Engineer: The target is a fimbrial outer membrane usher protein from Enterobacteriaceae, possibly a single domain: MVDFETETSKPFYFLARRADGEPLTFGYEVEDDEGNNVGLVGQGSRVFIRTEKVPVSVKVATDKQQGLFCKITFDKQIDENNVYICR

The starting minibinder is: DEEFREFIRKIVKMFGVTLTEEEFNVLVKEIEKAEKRIAESGKYTDESIKREAKKSYKKLSKKYPPKKTRQIVSILSFALHIYVHENKDLHQ

A model of the two together, with the target as the first chain:
């Protein structure tokens, strides 16, 4: 059976908000620690990423014109019931 | 629509895959059909994503070589993952 994900990449999803409580912006990009585009923001401030494993952290774009990001840090796993804060 | 197509373009960019205009239009159409079938069934589940991915693979493998088919279906699968998770709370 053909696996439609890459052999090593897996989808992850989590809820997140900015430090000021505002939602992340729909369609904005998510980067890993190496600057690779690994995901994007969906509806309702949901973040979708595709990585080999749970990353230590990701950066989410907050201002495309200024090239600004906020950062989300994980403790080895992603809790889908948690609302992560992007600082 | 244009907003939807732009969202799919961002997913294509994330995968680092180059699609022709025709291939992109096929991708968008297949995602739309899969989303419609999931919505009609009301089954916003991982199993529905897998079922739709298999259906698209069988269809597209008749038109494209295996590598291109896998690229398109992989992108479709991730788009459906987003769709399912965005909608499953509304249908619990």
């Amino acid at each position: 059976m053909v696996d439609f994900e890459t052999e090593t990449s897996k989808p992850f999803y989590f809820l997140a908000r900015r430090a000021d409580g505002e939602p992340l912006t729909f369609g904005y990009e998510v980067e890993d620690d190496e600057g690779n585009n690994v995901g994007l923001v969906g509806q309702g401030s949901r973040v979708f990423i595709r990585t080999e494993k749970v990353p230590v952290s990701v950066k989410v774009a907050t201002d495309k014109q200024q090239g600004l990001f906020c950062k989300i840090t994980f403790d080895k796993q992603i809790d889908e019931n948690n609302v992560y804060i992007c600082r | 629509d244009e907003e939807f197509r732009e969202f799919i373009r961002k997913i294509v960019k994330m995968f680092g895959v180059t699609l022709t205009e025709e291939e992109f239009n096929v991708l968008v159409k297949e995602i739309e059909k899969a989303e419609k079938r999931i919505a009609e069934s009301g089954k916003y589940t991982d199993e529905s994503i897998k079922r739709e991915a298999k259906k698209s693979y069988k269809k597209l493998s008749k038109k494209y070589p295996p590598k291109k088919t896998r690229q398109i279906v992989s992108i479709l699968s991730f788009a459906l993952h987003i769709y399912v998770h965005e909608n499953k709370d509304l249908h619990q």

How does it sit?

Analyst: Every structure and outcome here is computed, with no experimental confirmation. Binder helix 1 lays Phe7, Ile11 and Met14 across the target surface around Leu40. From helix 4, binder Phe78, His81, Ile82, His85 and Glu86 surround target Phe48. Each trial modifies the parent, the best design so far.

Engineer: Binder Met14 touches target Asn37, Val38, Gly39 and Arg50; binder Ala53 has no stable contact. Does binding get worse or better with methionine 14 to glutamate plus alanine 53 to leucine?

Analyst: Far worse, by prediction. No reliable pose emerges. Burying a charge where methionine lay may be costly, though the leucine could contribute.

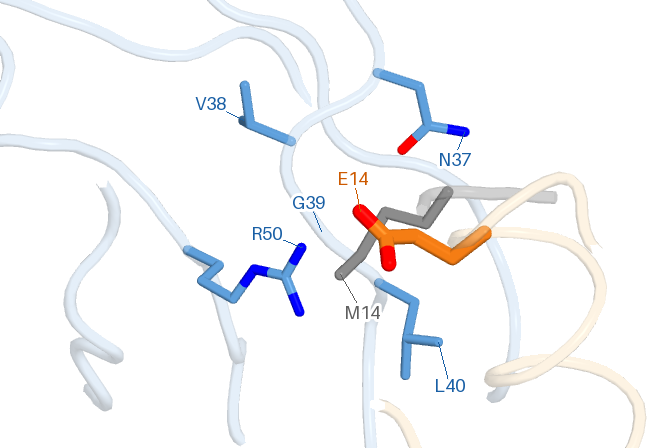
Methionine 14 to glutamate, with the old side chain gray, the new orange, and target Asn37, Val38, Gly39 and Arg50 blue. Here and below, any dashes link polar atoms that lie close in one sampled model; the text counts only contacts that most of the models share.

Engineer: Binder Phe78 contacts target Pro11, Phe48, Ile49 and Arg50, while binder His85 meets target Tyr13 and Phe48. Does phenylalanine 78 to tryptophan with histidine 85 to tryptophan give better affinity than the parent's?

Analyst: No, much poorer predicted affinity. The binder's placement becomes uncertain, perhaps because the larger rings cannot both fit around target Phe48.

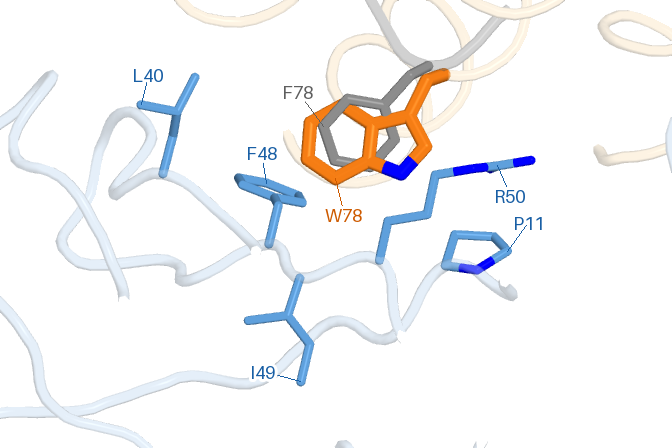
Phenylalanine 78 to tryptophan, beside target Pro11, Phe48 and Arg50.

Engineer: Binder Lys10 hydrogen-bonds to the backbone of target Gly27, near the like-charged target Lys64. How would you classify binding after lysine 10 to glutamine and alanine 53 to valine?

Analyst: Sharply decreased, as modelled. Glutamine only grazes target Gly27, Leu40 and Lys64, valine brushes target Phe4, and binder Phe7, Phe78 and His81 lose some packing. The lost hydrogen bond may outweigh any relief from repulsion.

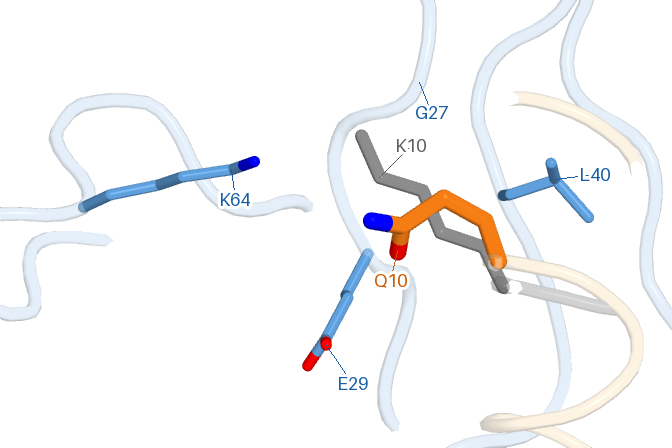
Lysine 10 to glutamine, near target Gly27, Leu40 and Lys64.

Engineer: Binder Asp89 forms a salt bridge with target Arg46. Is aspartate 89 to serine favourable alongside methionine 14 to lysine, next to target Val38?

Analyst: No, it is predicted to be highly unfavourable, with no dependable pose. Serine cannot keep the salt bridge, and lysine may repel target Arg50.

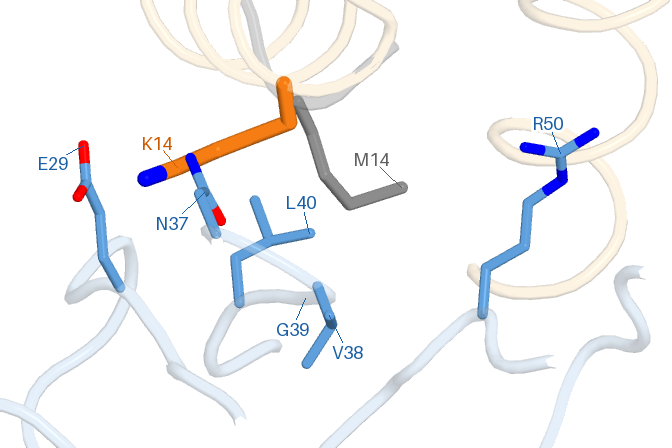
Methionine 14 to lysine, overlaid on the parent's pose near target Glu29, Val38 and Arg50.

Engineer: Binder Phe7 rests against target Phe26, Gly27 and Leu40; binder Tyr57 has no consistent partner. Is binding worse or better with phenylalanine 7 to lysine and tyrosine 57 to lysine?

Analyst: Much worse, the predictions suggest. Neither lysine holds a contact, the binder shifts, and its Lys10 and Ile11 lose packing. The ring at position 7 probably anchors helix 1 on a hydrophobic patch.

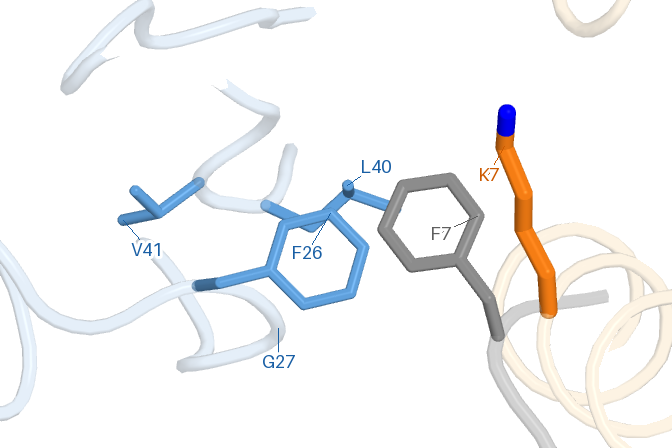
Phenylalanine 7 to lysine, by target Phe26, Gly27 and Leu40.

Engineer: Binder Phe7 and Phe78 cover target Leu40 and Phe48, respectively. Does phenylalanine 7 to valine with phenylalanine 78 to isoleucine improve affinity?

Analyst: No, expected affinity is far poorer. No convincing pose appears. Both replacements are hydrophobic, but their short, branched shapes probably cannot cover what the rings did.

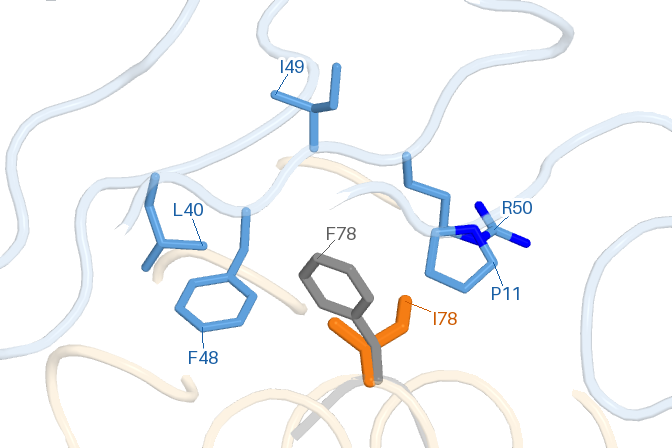
Phenylalanine 78 to isoleucine, overlaid on the parent's pose beside target Pro11, Phe48 and Arg50.

Engineer: Binder Glu86 touches target Gly42, Gln43 and Phe48, hydrogen-bonding to the Gln43 backbone. Classify binding after glutamate 86 to leucine plus phenylalanine 78 to leucine, also against target Phe48.

Analyst: Greatly decreased, in the prediction, and the pose is unresolved. Losing the hydrogen bond, the ring or both could explain it.

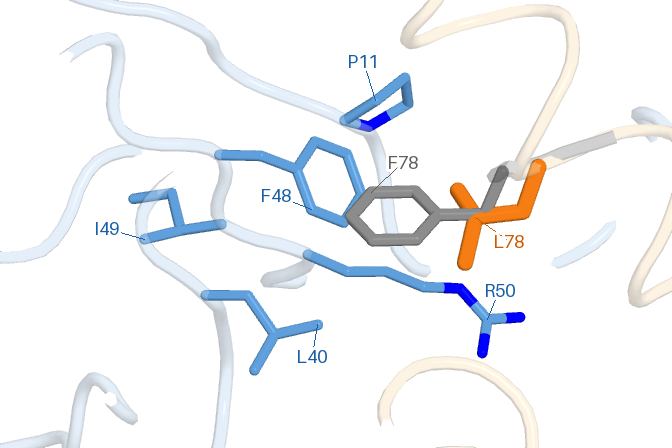
Phenylalanine 78 to leucine, with target Pro11, Phe48 and Ile49.

Engineer: Back at the helix 1 contacts with target Phe26 and Asn37 through Leu40, is phenylalanine 7 to tryptophan with methionine 14 to glutamine favourable?

Analyst: No, it is computed to be unfavourable. Tryptophan keeps target Phe26 and Leu40, but glutamine reaches only target Asn37 and Val38, and binder Lys10 loses its hydrogen bond. Extra bulk or polarity may seat the helix less snugly.

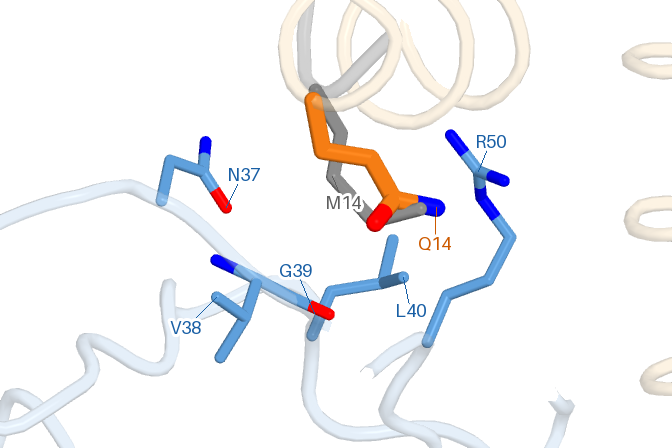
Methionine 14 to glutamine, alongside target Asn37, Val38 and Gly39.

Engineer: Binder Val73 makes no lasting contact. Does binding worsen or improve with valine 73 to leucine plus phenylalanine 7 to tyrosine, on the target's Phe26 patch?

Analyst: It is predicted to worsen greatly. Tyrosine still meets target Phe26 and Leu40, leucine finds no partner, and binder Lys10 loses its packing against target Gly27. These modest changes don't explain so large a drop.

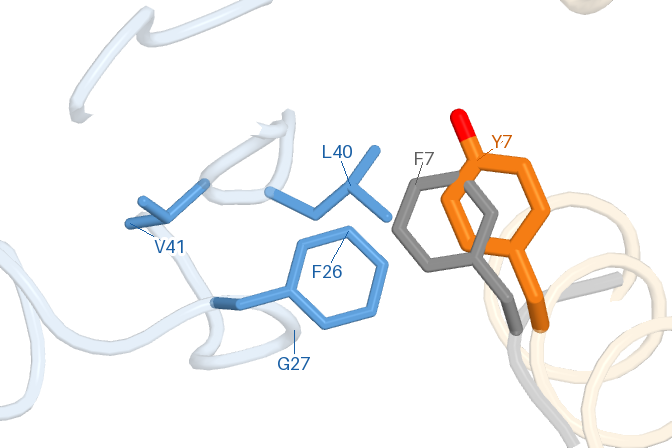
Phenylalanine 7 to tyrosine, near target Phe26, Gly27 and Leu40.

Engineer: Binder Phe15 leans on target Arg50. Does phenylalanine 15 to histidine, with valine 73 to alanine at that unengaged position, beat the parent's affinity?

Analyst: Yes, predicted affinity is better, and both substitutions carry forward. Histidine keeps the packing and adds a hydrogen bond to target Arg50, while alanine settles against target Phe4. A ring that accepts a hydrogen bond plausibly suits arginine, and alanine may allow a closer approach, but their contributions aren't separated.

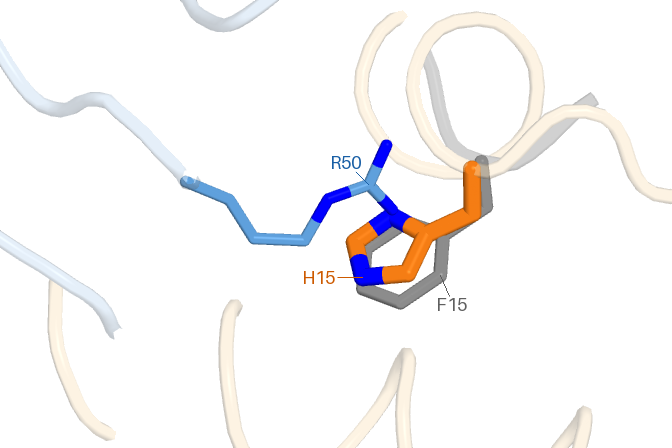
Phenylalanine 15 to histidine, beside target Arg50.

Engineer: Binder His81 touches target Pro11 and Phe48; binder Thr45, in a loop, has no regular contact. Classify binding after histidine 81 to phenylalanine and threonine 45 to isoleucine.

Analyst: Increased, by prediction, making this the new parent. Phenylalanine keeps those neighbours and adds target Phe12 and Tyr13, so a less polar ring seems to suit this aromatic patch. Isoleucine stays unengaged, though it could help indirectly.

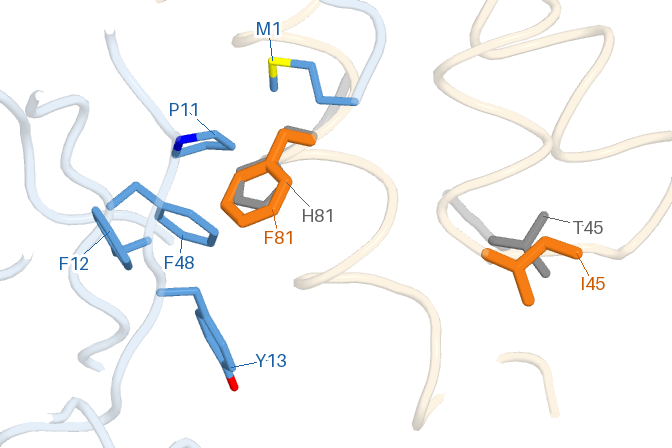
Histidine 81 to phenylalanine and threonine 45 to isoleucine, with target Pro11, Phe12, Tyr13 and Phe48.

Engineer: Binder Phe78 and Ile82 both press against target Phe48. Is phenylalanine 78 to asparagine with isoleucine 82 to threonine favourable?

Analyst: No, strongly unfavourable as modelled. The binder has no credible placement, probably because small polar groups cover this hydrophobic surface poorly.

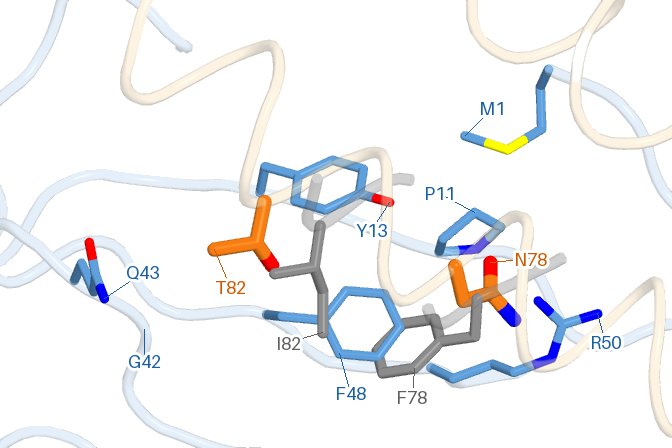
Phenylalanine 78 to asparagine and isoleucine 82 to threonine, around target Pro11, Phe48 and Arg50.

Engineer: Binder Met14 now touches target Val38 and Gly39, and binder Glu86 still bonds to the target's Gln43 backbone. Is binding worse or better with methionine 14 to leucine and glutamate 86 to leucine?

Analyst: Far worse, as computed. Binder Leu14 contacts target Asn37 through Gly39, and binder Leu86 contacts target Gln43, Arg46 and Phe48. However, the hydrogen bond disappears, and binder His15 and His85 lose packing. Hydrophobic contact apparently cannot make up for those losses.

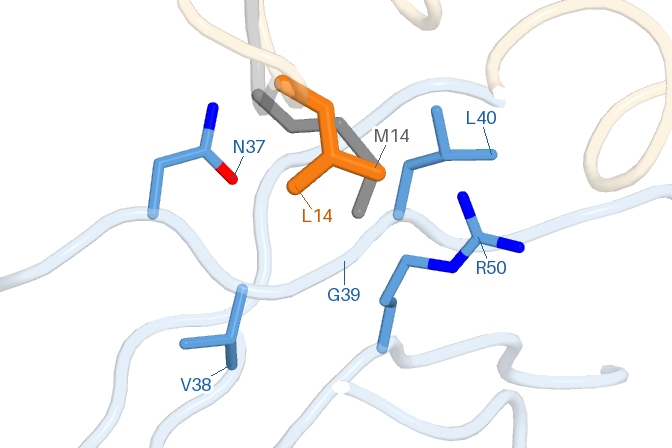
Methionine 14 to leucine, by target Asn37, Val38 and Gly39.

Engineer: Binder Ile11 sits on target Leu40, and binder Tyr57 now meets target Phe4. Does isoleucine 11 to methionine with tyrosine 57 to phenylalanine improve affinity?

Analyst: No, predicted affinity is about equal, so the parent stays. Methionine only skims target Leu40 and phenylalanine disengages. Meanwhile, binder Phe7 gains target Gly27, and binder Lys10 and Met14 gain target Leu40, which may compensate.

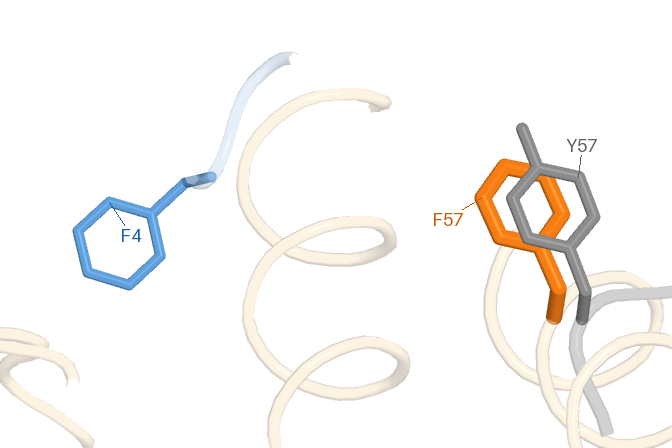
Tyrosine 57 to phenylalanine, near target Phe4.

Engineer: Binder Phe7 covers target Phe26 and Leu40, and binder Ser77 touches target Met1. Classify binding after phenylalanine 7 to methionine and serine 77 to isoleucine.

Analyst: Steeply decreased, in the prediction. Methionine keeps the ring's partners, but isoleucine leaves target Met1 and hardly reaches target Arg50, against which binder His15 stops packing. Isoleucine may crowd that region, or flexible methionine may anchor less well.

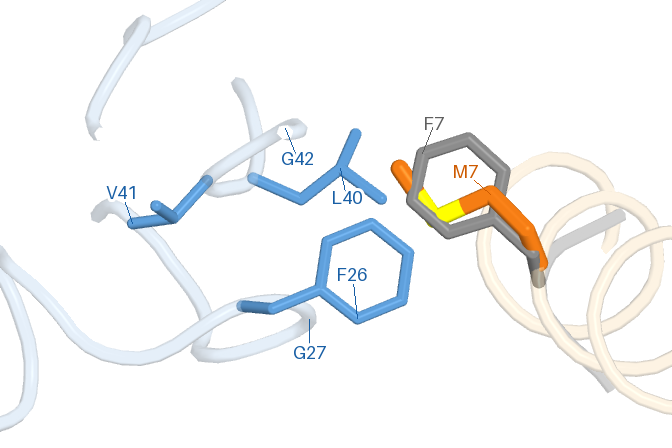
Phenylalanine 7 to methionine, with target Phe26 and Leu40.

Engineer: Binder Phe78 and Phe81 together span target Pro11 through Tyr13 and Phe48 through Arg50. Is phenylalanine 78 to isoleucine with phenylalanine 81 to lysine favourable?

Analyst: No, it is expected to be very unfavourable. The binder moves, leaving isoleucine on target Tyr13 and Phe48, and lysine on Tyr13 near positive target Arg46. Helix 1 trades contacts, binder Tyr57 leaves target Phe4, and binder Ser74 loses its hydrogen bond to target Arg50. Lost aromatic packing and charge repulsion are plausible causes.

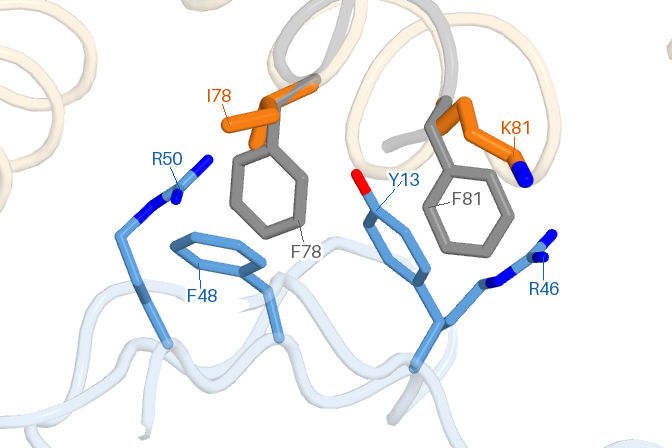
Phenylalanine 78 to isoleucine and phenylalanine 81 to lysine, with the parent overlaid on the new pose near target Tyr13, Arg46 and Phe48.

Engineer: Which design is best overall?

Analyst: The one carrying His15, Ile45, Ala73 and Phe81, with a confidently modelled interface and far better predicted binding than the start: DEEFREFIRKIVKMHGVTLTEEEFNVLVKEIEKAEKRIAESGKYIDESIKREAKKSYKKLSKKYPPKKTRQIASILSFALFIYVHENKDLHQ

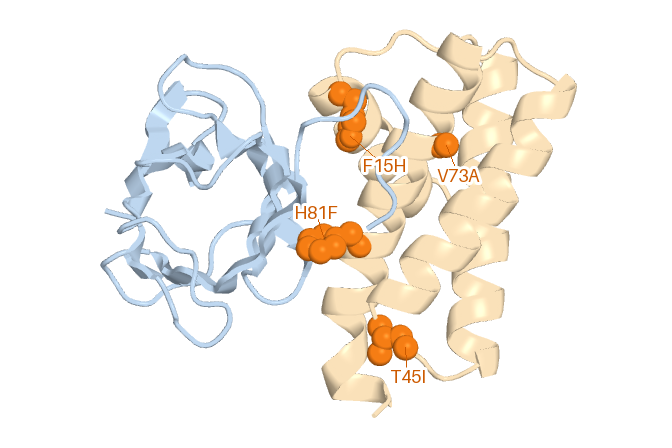
The final complex, with the target pale blue, the binder pale orange and the substituted side chains as orange spheres.

Engineer: What does this target want from a binder?

Analyst: The predictions favour phenylalanines at binder positions 78 and 81, supported by Ile82 and His85, around target Phe48. On helix 1, they favour Phe7 against target Phe26 and Leu40, and Met14 along target Val38 and Gly39. Hydrogen bonds complete the fit: binder Lys10 and Glu86 reach the target backbone, while binder His15 and Ser74 engage target Arg50. A small side chain at binder position 73 appears to suit target Phe4.

Substitutions came in pairs, so individual preferences remain inferences. Still, the predictions argue against replacing binder Phe7 or Phe78, even with other hydrophobic residues, putting charges at binder positions 7, 14 or 81, or giving up hydrogen bonds to the target's backbone.